# Designing a minibinder for an E2/UBC family protein

An arginine on one of the target's helices sits among tyrosine, isoleucine and aspartate side chains of the starting binder. The target is an E2/UBC family protein from Solirubrobacterales, possibly a single domain, and the binder has 88 residues.

Target: MSDVLTDRDRLYLESKGFAFEAVIEANMICVVIKSFALPAGYEPERSDLLLRLPLQFPDVPPDMFWMDPPVRYAGGVVPPATDLLERYVGRQWQRWSRHFGMSTWRPGVDELRSYLRLIKATLERERPANAA

Starting binder: MPTFRSPAEALAWLREQFKELYDQLDALQAQLAASGSGARRRALEDAIAEVDAQIDELAKPFVVVLEEHQRDLEDRASGRGPRHHRQQ

The two are predicted to dock like this:
Amino acid sequence: MSDVLTDRDRLYLESKGFAFEAVIEANMICVVIKSFALPAGYEPERSDLLLRLPLQFPDVPPDMFWMDPPVRYAGGVVPPATDLLERYVGRQWQRWSRHFGMSTWRPGVDELRSYLRLIKATLERERPANAA
Amino acid sequence: MPTFRSPAEALAWLREQFKELYDQLDALQAQLAASGSGARRRALEDAIAEVDAQIDELAKPFVVVLEEHQRDLEDRASGRGPRHHRQQ
């Protein structure tokens, strides 16, 4: 358990039963959420999720998220804007270039819990609709 | 959810709904942290779970509207690729 997160963010992750680590690297708070469950339609079923939070978080929104091992749609299809690998905290990560905070982030309201919920909702919406 | 004239209007309304729910969650979590044990603690945990579920349900239309808003911005930029926050 790391003390680089606010009590609110740490309590939220704990209340959801996430196994996580948080460290400061290159002036970013790197939060690794282990074995993050992916919706049906993705491969693998679970992957580690990395968030890189600005030091001023939650006053400044984060951007994007990262997965290790790489996550693809069922059948091995690479999702849009996920073809880059970046190295953080001694690991290689698949970058997901999604920009949730650009126009709607509200300091003092939005924090880690709201960002993770948007990631989950985005993954659920993006899941392939290849039913037949 | 109401009908709005623009994705921006819908996002603003949804953000107010989120704020109301997160304020409720914060108040319940503060009461839980001060609680001892027994039936009151369990009732607070149940109430937190109910508010948490409402937030999850609100996140679904939020992501839809956010995608519409982002696509609208990209169309106005004449179809150029998405703006990369980390321009290298």

Every structure and outcome here is a computed prediction, not a laboratory measurement. Each design is made from, and compared with, the best one so far, called the parent. Changes are always in the binder.

## Design 1

Problem: Say we engineer Val64 to Glu into the binder. Gain, loss, or no real change in predicted binding?

Solution: A loss. Val64, on helix 2, packs against target Arg125. Glutamate could pair with arginine, yet the variant has no reliable pose, suggesting that nonpolar contact suits this spot better.

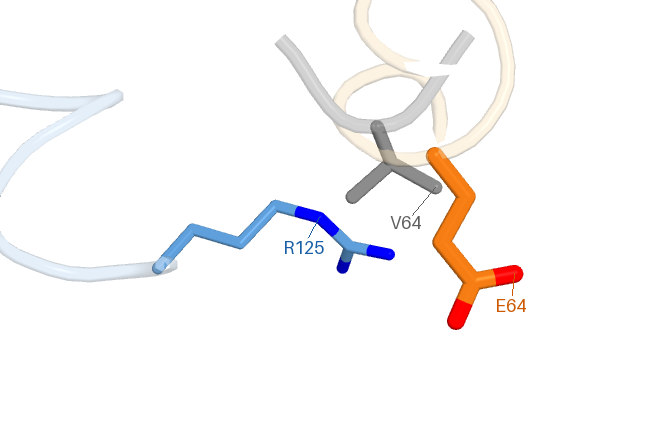
Val64 to Glu in the parent's pose, with the old side chain gray, the new one orange and target Arg125 blue. The close-ups each come from a single predicted structure, whose polar contacts are dashed; a bond that most other predictions lack is treated as absent in the text.

## Design 2

Problem: Could you tell me whether Arg83 to His improves predicted affinity?

Solution: No, it holds about steady. Neither side chain on helix 3 keeps contact with the target. Elsewhere, binder Glu16 loses its salt bridge to target Arg106, at little apparent cost.

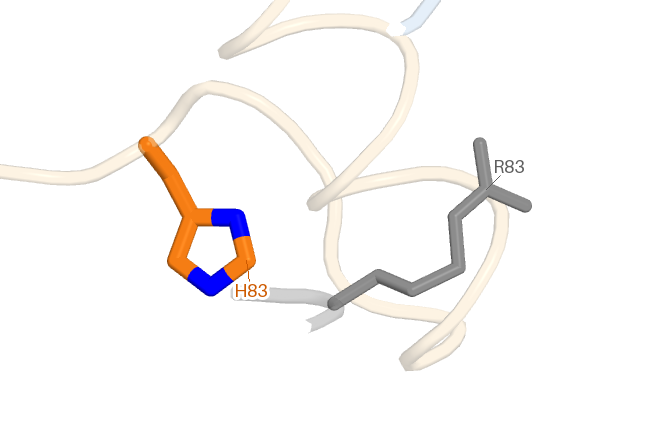
Arg83 to His, with no target residue nearby.

## Design 3

Problem: Does Asp52 to Arg leave modelled binding intact?

Solution: No, it impairs it severely. Asp52, on helix 2, forms salt bridges with target Lys16 and Arg117, and its backbone hydrogen-bonds to Arg117. The variant cannot be placed with confidence, probably because repulsion replaces attraction.

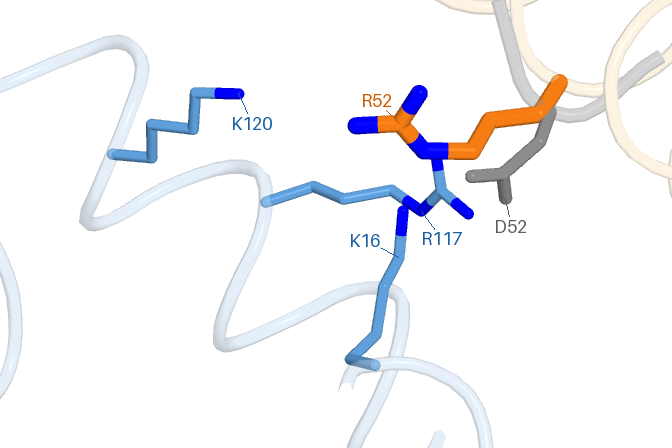
Asp52 to Arg in the parent's pose, beside target Lys16, Arg117 and Lys120.

## Design 4

Problem: I'm considering ordering the Glu67 to Arg variant. Is it expected to bind better or worse than the parent?

Solution: Far worse. Glu67, on helix 2, packs against target Arg125 and pairs with its charge. Reversal leaves the pose uncertain: losing that pair seemingly outweighs any attraction to nearby target Glu126.

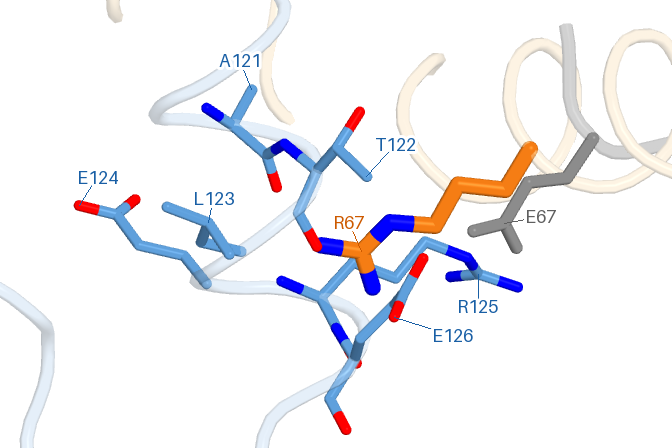
Glu67 to Arg in the parent's pose, beside target residues Ala121 through Glu126.

## Design 5

Problem: Suppose we make Asp46 to Ala. Does predicted binding gain, lose or hold?

Solution: It holds. Position 46, on helix 2, has no lasting target contact either way. Binder Val63 slips off target Leu118 without evident harm.

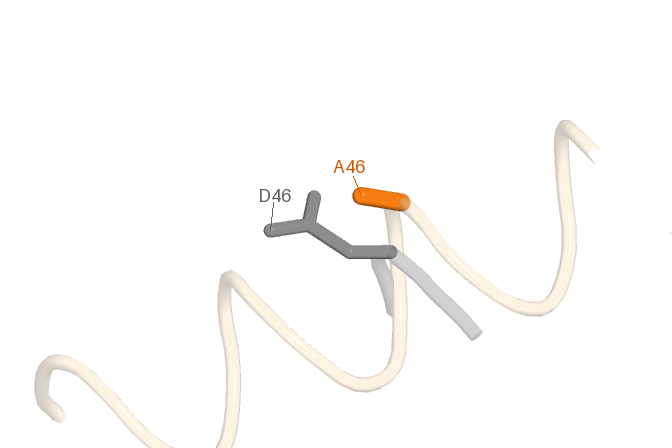
Asp46 to Ala, with no target residue nearby.

## Design 6

Problem: Would Phe62 to Ala improve computed affinity?

Solution: No, it drops. Phe62, on helix 2, rests against target Leu118. Alanine is probably too small to cover that hydrophobic surface, and no dependable pose emerges.

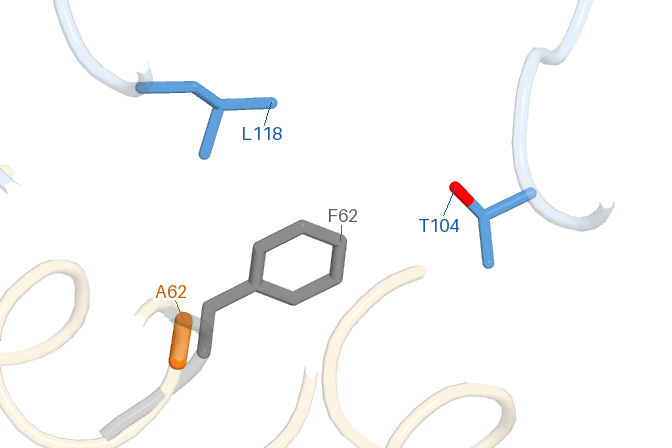
Phe62 to Ala in the parent's pose, near target Thr104 and Leu118.

## Design 7

Problem: Does predicted binding survive His69 to Asn?

Solution: No, it falls sharply. His69, on helix 2, hydrogen-bonds to Ser103 in a target loop. Asparagine can also hydrogen-bond but may lack the reach or shape; the variant's placement is unresolved.

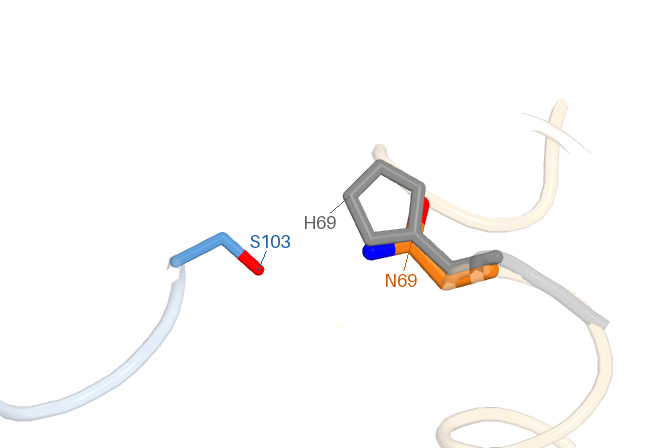
His69 to Asn in the parent's pose, beside target Ser103.

## Design 8

Problem: Is a variant combining Asp52 to Gln, Val63 to Leu and Gln70 to Asn expected to bind better or worse?

Solution: Worse, with no trustworthy pose. Along the parent's helix 2, Asp52 pairs with target Lys16 and Arg117, Val63 packs against Leu118 and Ala121, and Gln70 grazes His99. Losing the charge at 52 is a plausible cause, but the changes cannot be separated.

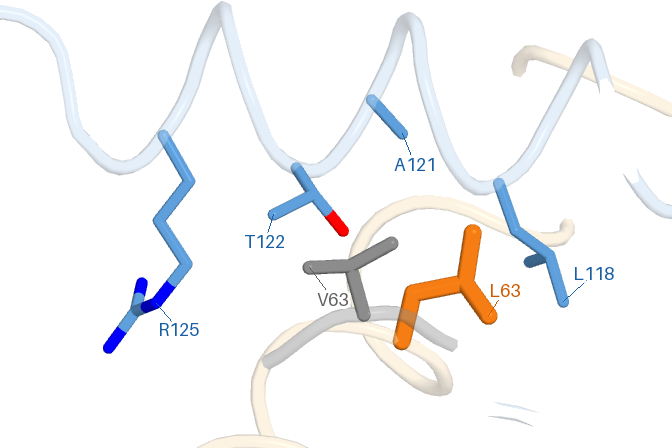
Val63 to Leu in the parent's pose, near target Leu118, Ala121, Thr122 and Arg125.

## Design 9

Problem: Say we introduce Asp46 to Ala, Asp52 to Glu and Ile55 to Leu. Gain, loss, or no real change in modelled binding?

Solution: A large gain, so this becomes the parent, with all three changes. Glu52 keeps the salt bridges to target Lys16 and Arg117, while Leu55 packs against Arg117 as isoleucine did. Binder Ala59 now also touches Arg117. Binder Val63 leaves target Leu118, and binder Glu67 no longer sits near the like charge of target Glu126.

Ala46 makes no steady contact and did little alone. A better fit around Arg117 is therefore plausible, though neither Glu52 nor Leu55 can be credited individually.

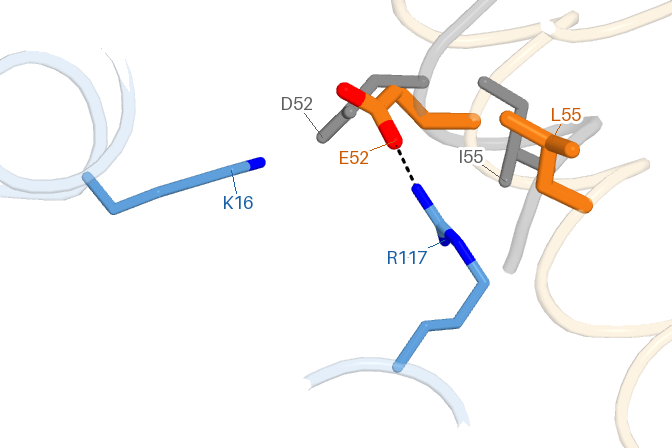
Asp52 to Glu and Ile55 to Leu, beside target Lys16 and Arg117.

## Design 10

Problem: Could Tyr22 to His improve predicted affinity?

Solution: No, it drops steeply. Tyr22, on helix 1, packs against target Arg113 and Ser114 and hydrogen-bonds to Arg117. Histidine keeps only the Arg113 contact, presumably being too short for the rest.

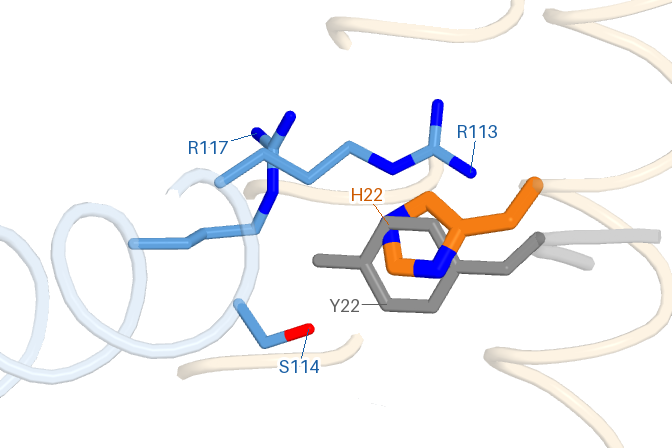
Tyr22 to His, beside target Arg113, Ser114 and Arg117.

## Design 11

Problem: Does Glu52 to Val leave computed binding intact?

Solution: No, it suffers greatly. Valine cannot form Glu52's salt bridges to target Lys16 and Arg117, and the pose becomes doubtful. Every design lacking an acid here fares worse, suggesting that the charge matters.

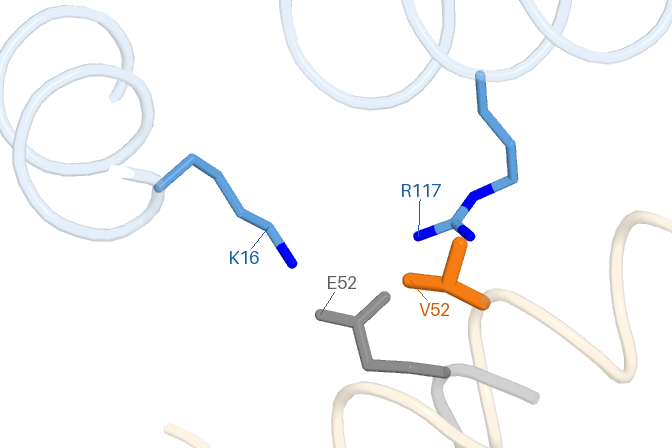
Glu52 to Val in the parent's pose, beside target Lys16 and Arg117.

## Design 12

Problem: Before ordering Arg15 to Val, Leu25 to Gln and Leu66 to Ser together, should I expect better or worse binding?

Solution: Worse, by prediction. On helix 1, Arg15 packs against target Thr104 and Arg106, hydrogen-bonds to Thr104's backbone and, in this parent, pairs with Asp110. Valine keeps only the Arg106 packing. Gln25 hydrogen-bonds to target Arg113, which leucine merely brushed. Ser66 abandons leucine's packing on target Phe100 and just grazes Thr104. The losses apparently outweigh the new bond, though their shares are unknown.

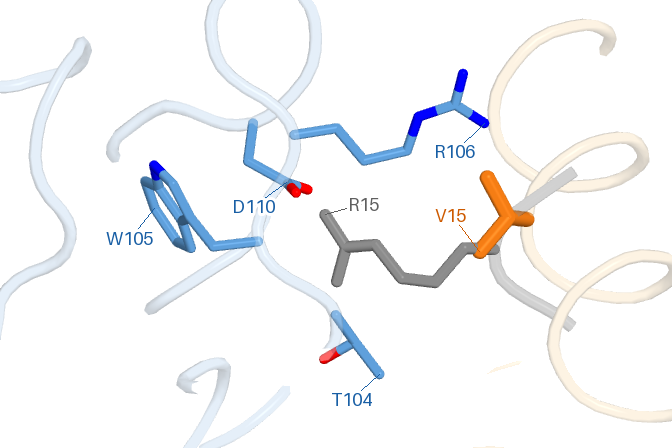
Arg15 to Val, near target Thr104, Trp105, Arg106 and Asp110.

## Design 13

Problem: Suppose we engineer in Glu16 to Arg, Phe18 to Asn and Asp26 to Ala. Does predicted binding gain, lose or hold?

Solution: It loses heavily, and no pose is convincing. On the parent's helix 1, Glu16 pairs with target Arg106, Asp26 pairs with Arg8 and Arg113, and Phe18 lightly touches Arg117. Removing acids that face arginines probably hurts, but no change is isolated.

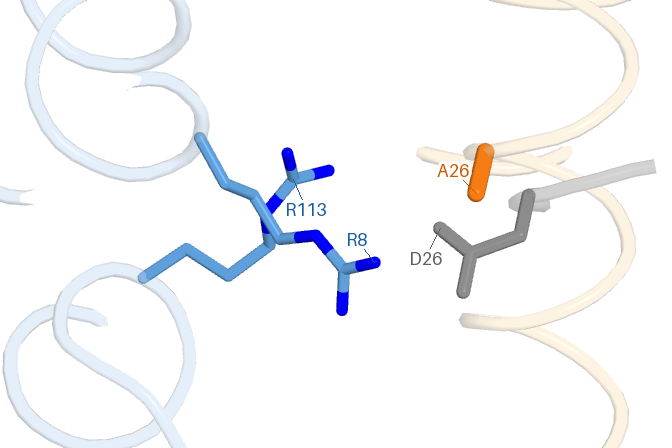
Asp26 to Ala, near target Arg8 and Arg113.

## Design 14

Problem: Would Asp26 to Pro, Leu66 to Met and Glu67 to Asp together improve modelled affinity?

Solution: No, it falls a long way, leaving placement uncertain. Proline cannot make Asp26's salt bridges and may distort helix 1. Methionine may fit target Phe100 differently from leucine, and the shorter Asp67 may miss target Arg125. Any of these could contribute.

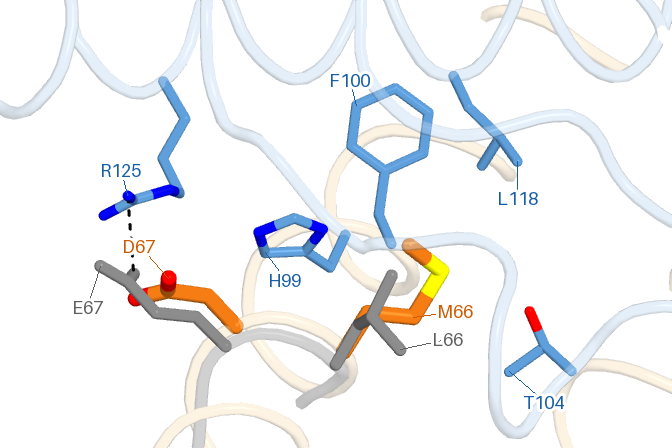
Leu66 to Met and Glu67 to Asp, near target His99, Phe100, Thr104, Leu118 and Arg125.

## Design 15

Problem: Does Gly81 to Ile leave predicted binding intact?

Solution: Yes, essentially untouched. This binder loop position makes no persistent target contact with either residue.

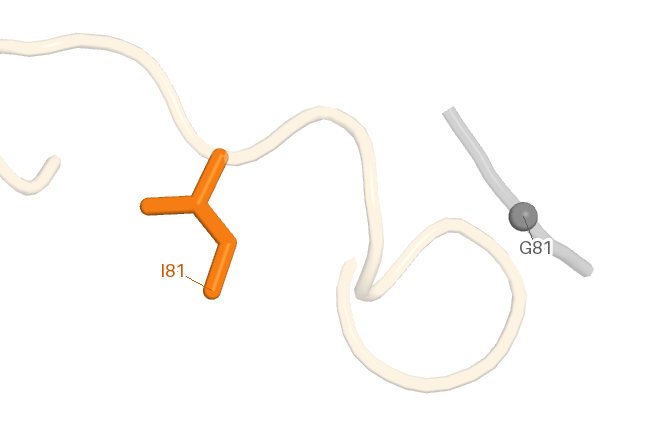
Gly81 to Ile, with no target residue nearby.

## Design 16

Problem: I'm weighing an order for Pro61 to Ile. Is it expected to bind better or worse than the parent?

Solution: Better, and it becomes the parent. Neither residue steadily touches the target, so contacts do not explain the gain. Proline lacks the backbone NH that helices use for hydrogen bonding, so replacing it may steady helix 2.

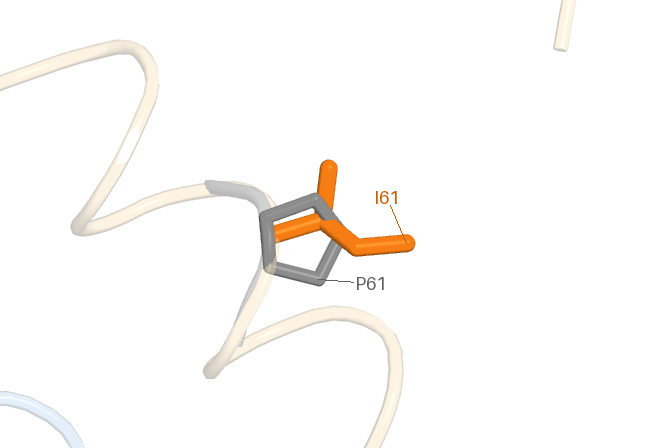
Pro61 to Ile, with no target residue nearby.

## Design 17

Problem: Say we make Val64 to Phe. Gain, loss, or no real change in computed binding?

Solution: No real change, so valine stays. Phenylalanine packs against target Arg125 just as valine does. Taken with the glutamate result, this suggests that nonpolar character matters more here than size.

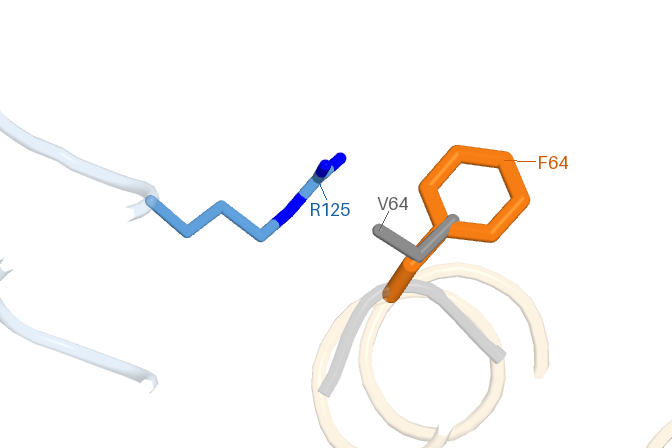
Val64 to Phe, beside target Arg125.

## What this target wants

Design 16 is the best overall, carrying Asp46 to Ala, Asp52 to Glu, Ile55 to Leu and Pro61 to Ile. It is predicted to bind far better than the start, with a confidently modelled interface.

Final binder: MPTFRSPAEALAWLREQFKELYDQLDALQAQLAASGSGARRRALEAAIAEVEAQLDELAKIFVVVLEEHQRDLEDRASGRGPRHHRQQ

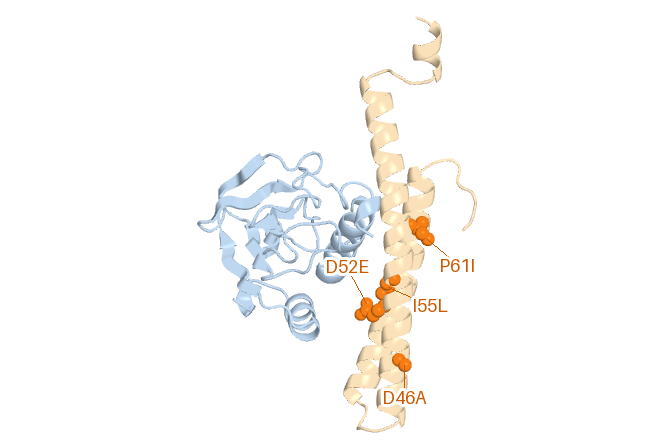
The final complex, with the target pale blue, the binder pale orange and the changed side chains as orange spheres.

The predictions favor acids facing the target's positive charges: binder Glu52 at Lys16 and Arg117, Glu67 at Arg125 and, on evidence from combined changes only, Asp26 at Arg8 and Arg113. Target Arg117 is the hub, also meeting binder Tyr22, Leu55, Asp56 and Ala59.

They also favor a large hydrophobic side chain at binder position 62 against target Leu118, a nonpolar one at 64, and keeping Tyr22 and His69, although the latter's bond to Ser103 is not seen in the final model. Binder Arg15 and Leu66, which meet the target's loop, look worth keeping but were never changed alone.

The changes to avoid, by these predictions, are removing or reversing the key acids, shrinking positions 22, 62 or 69, and returning proline to position 61.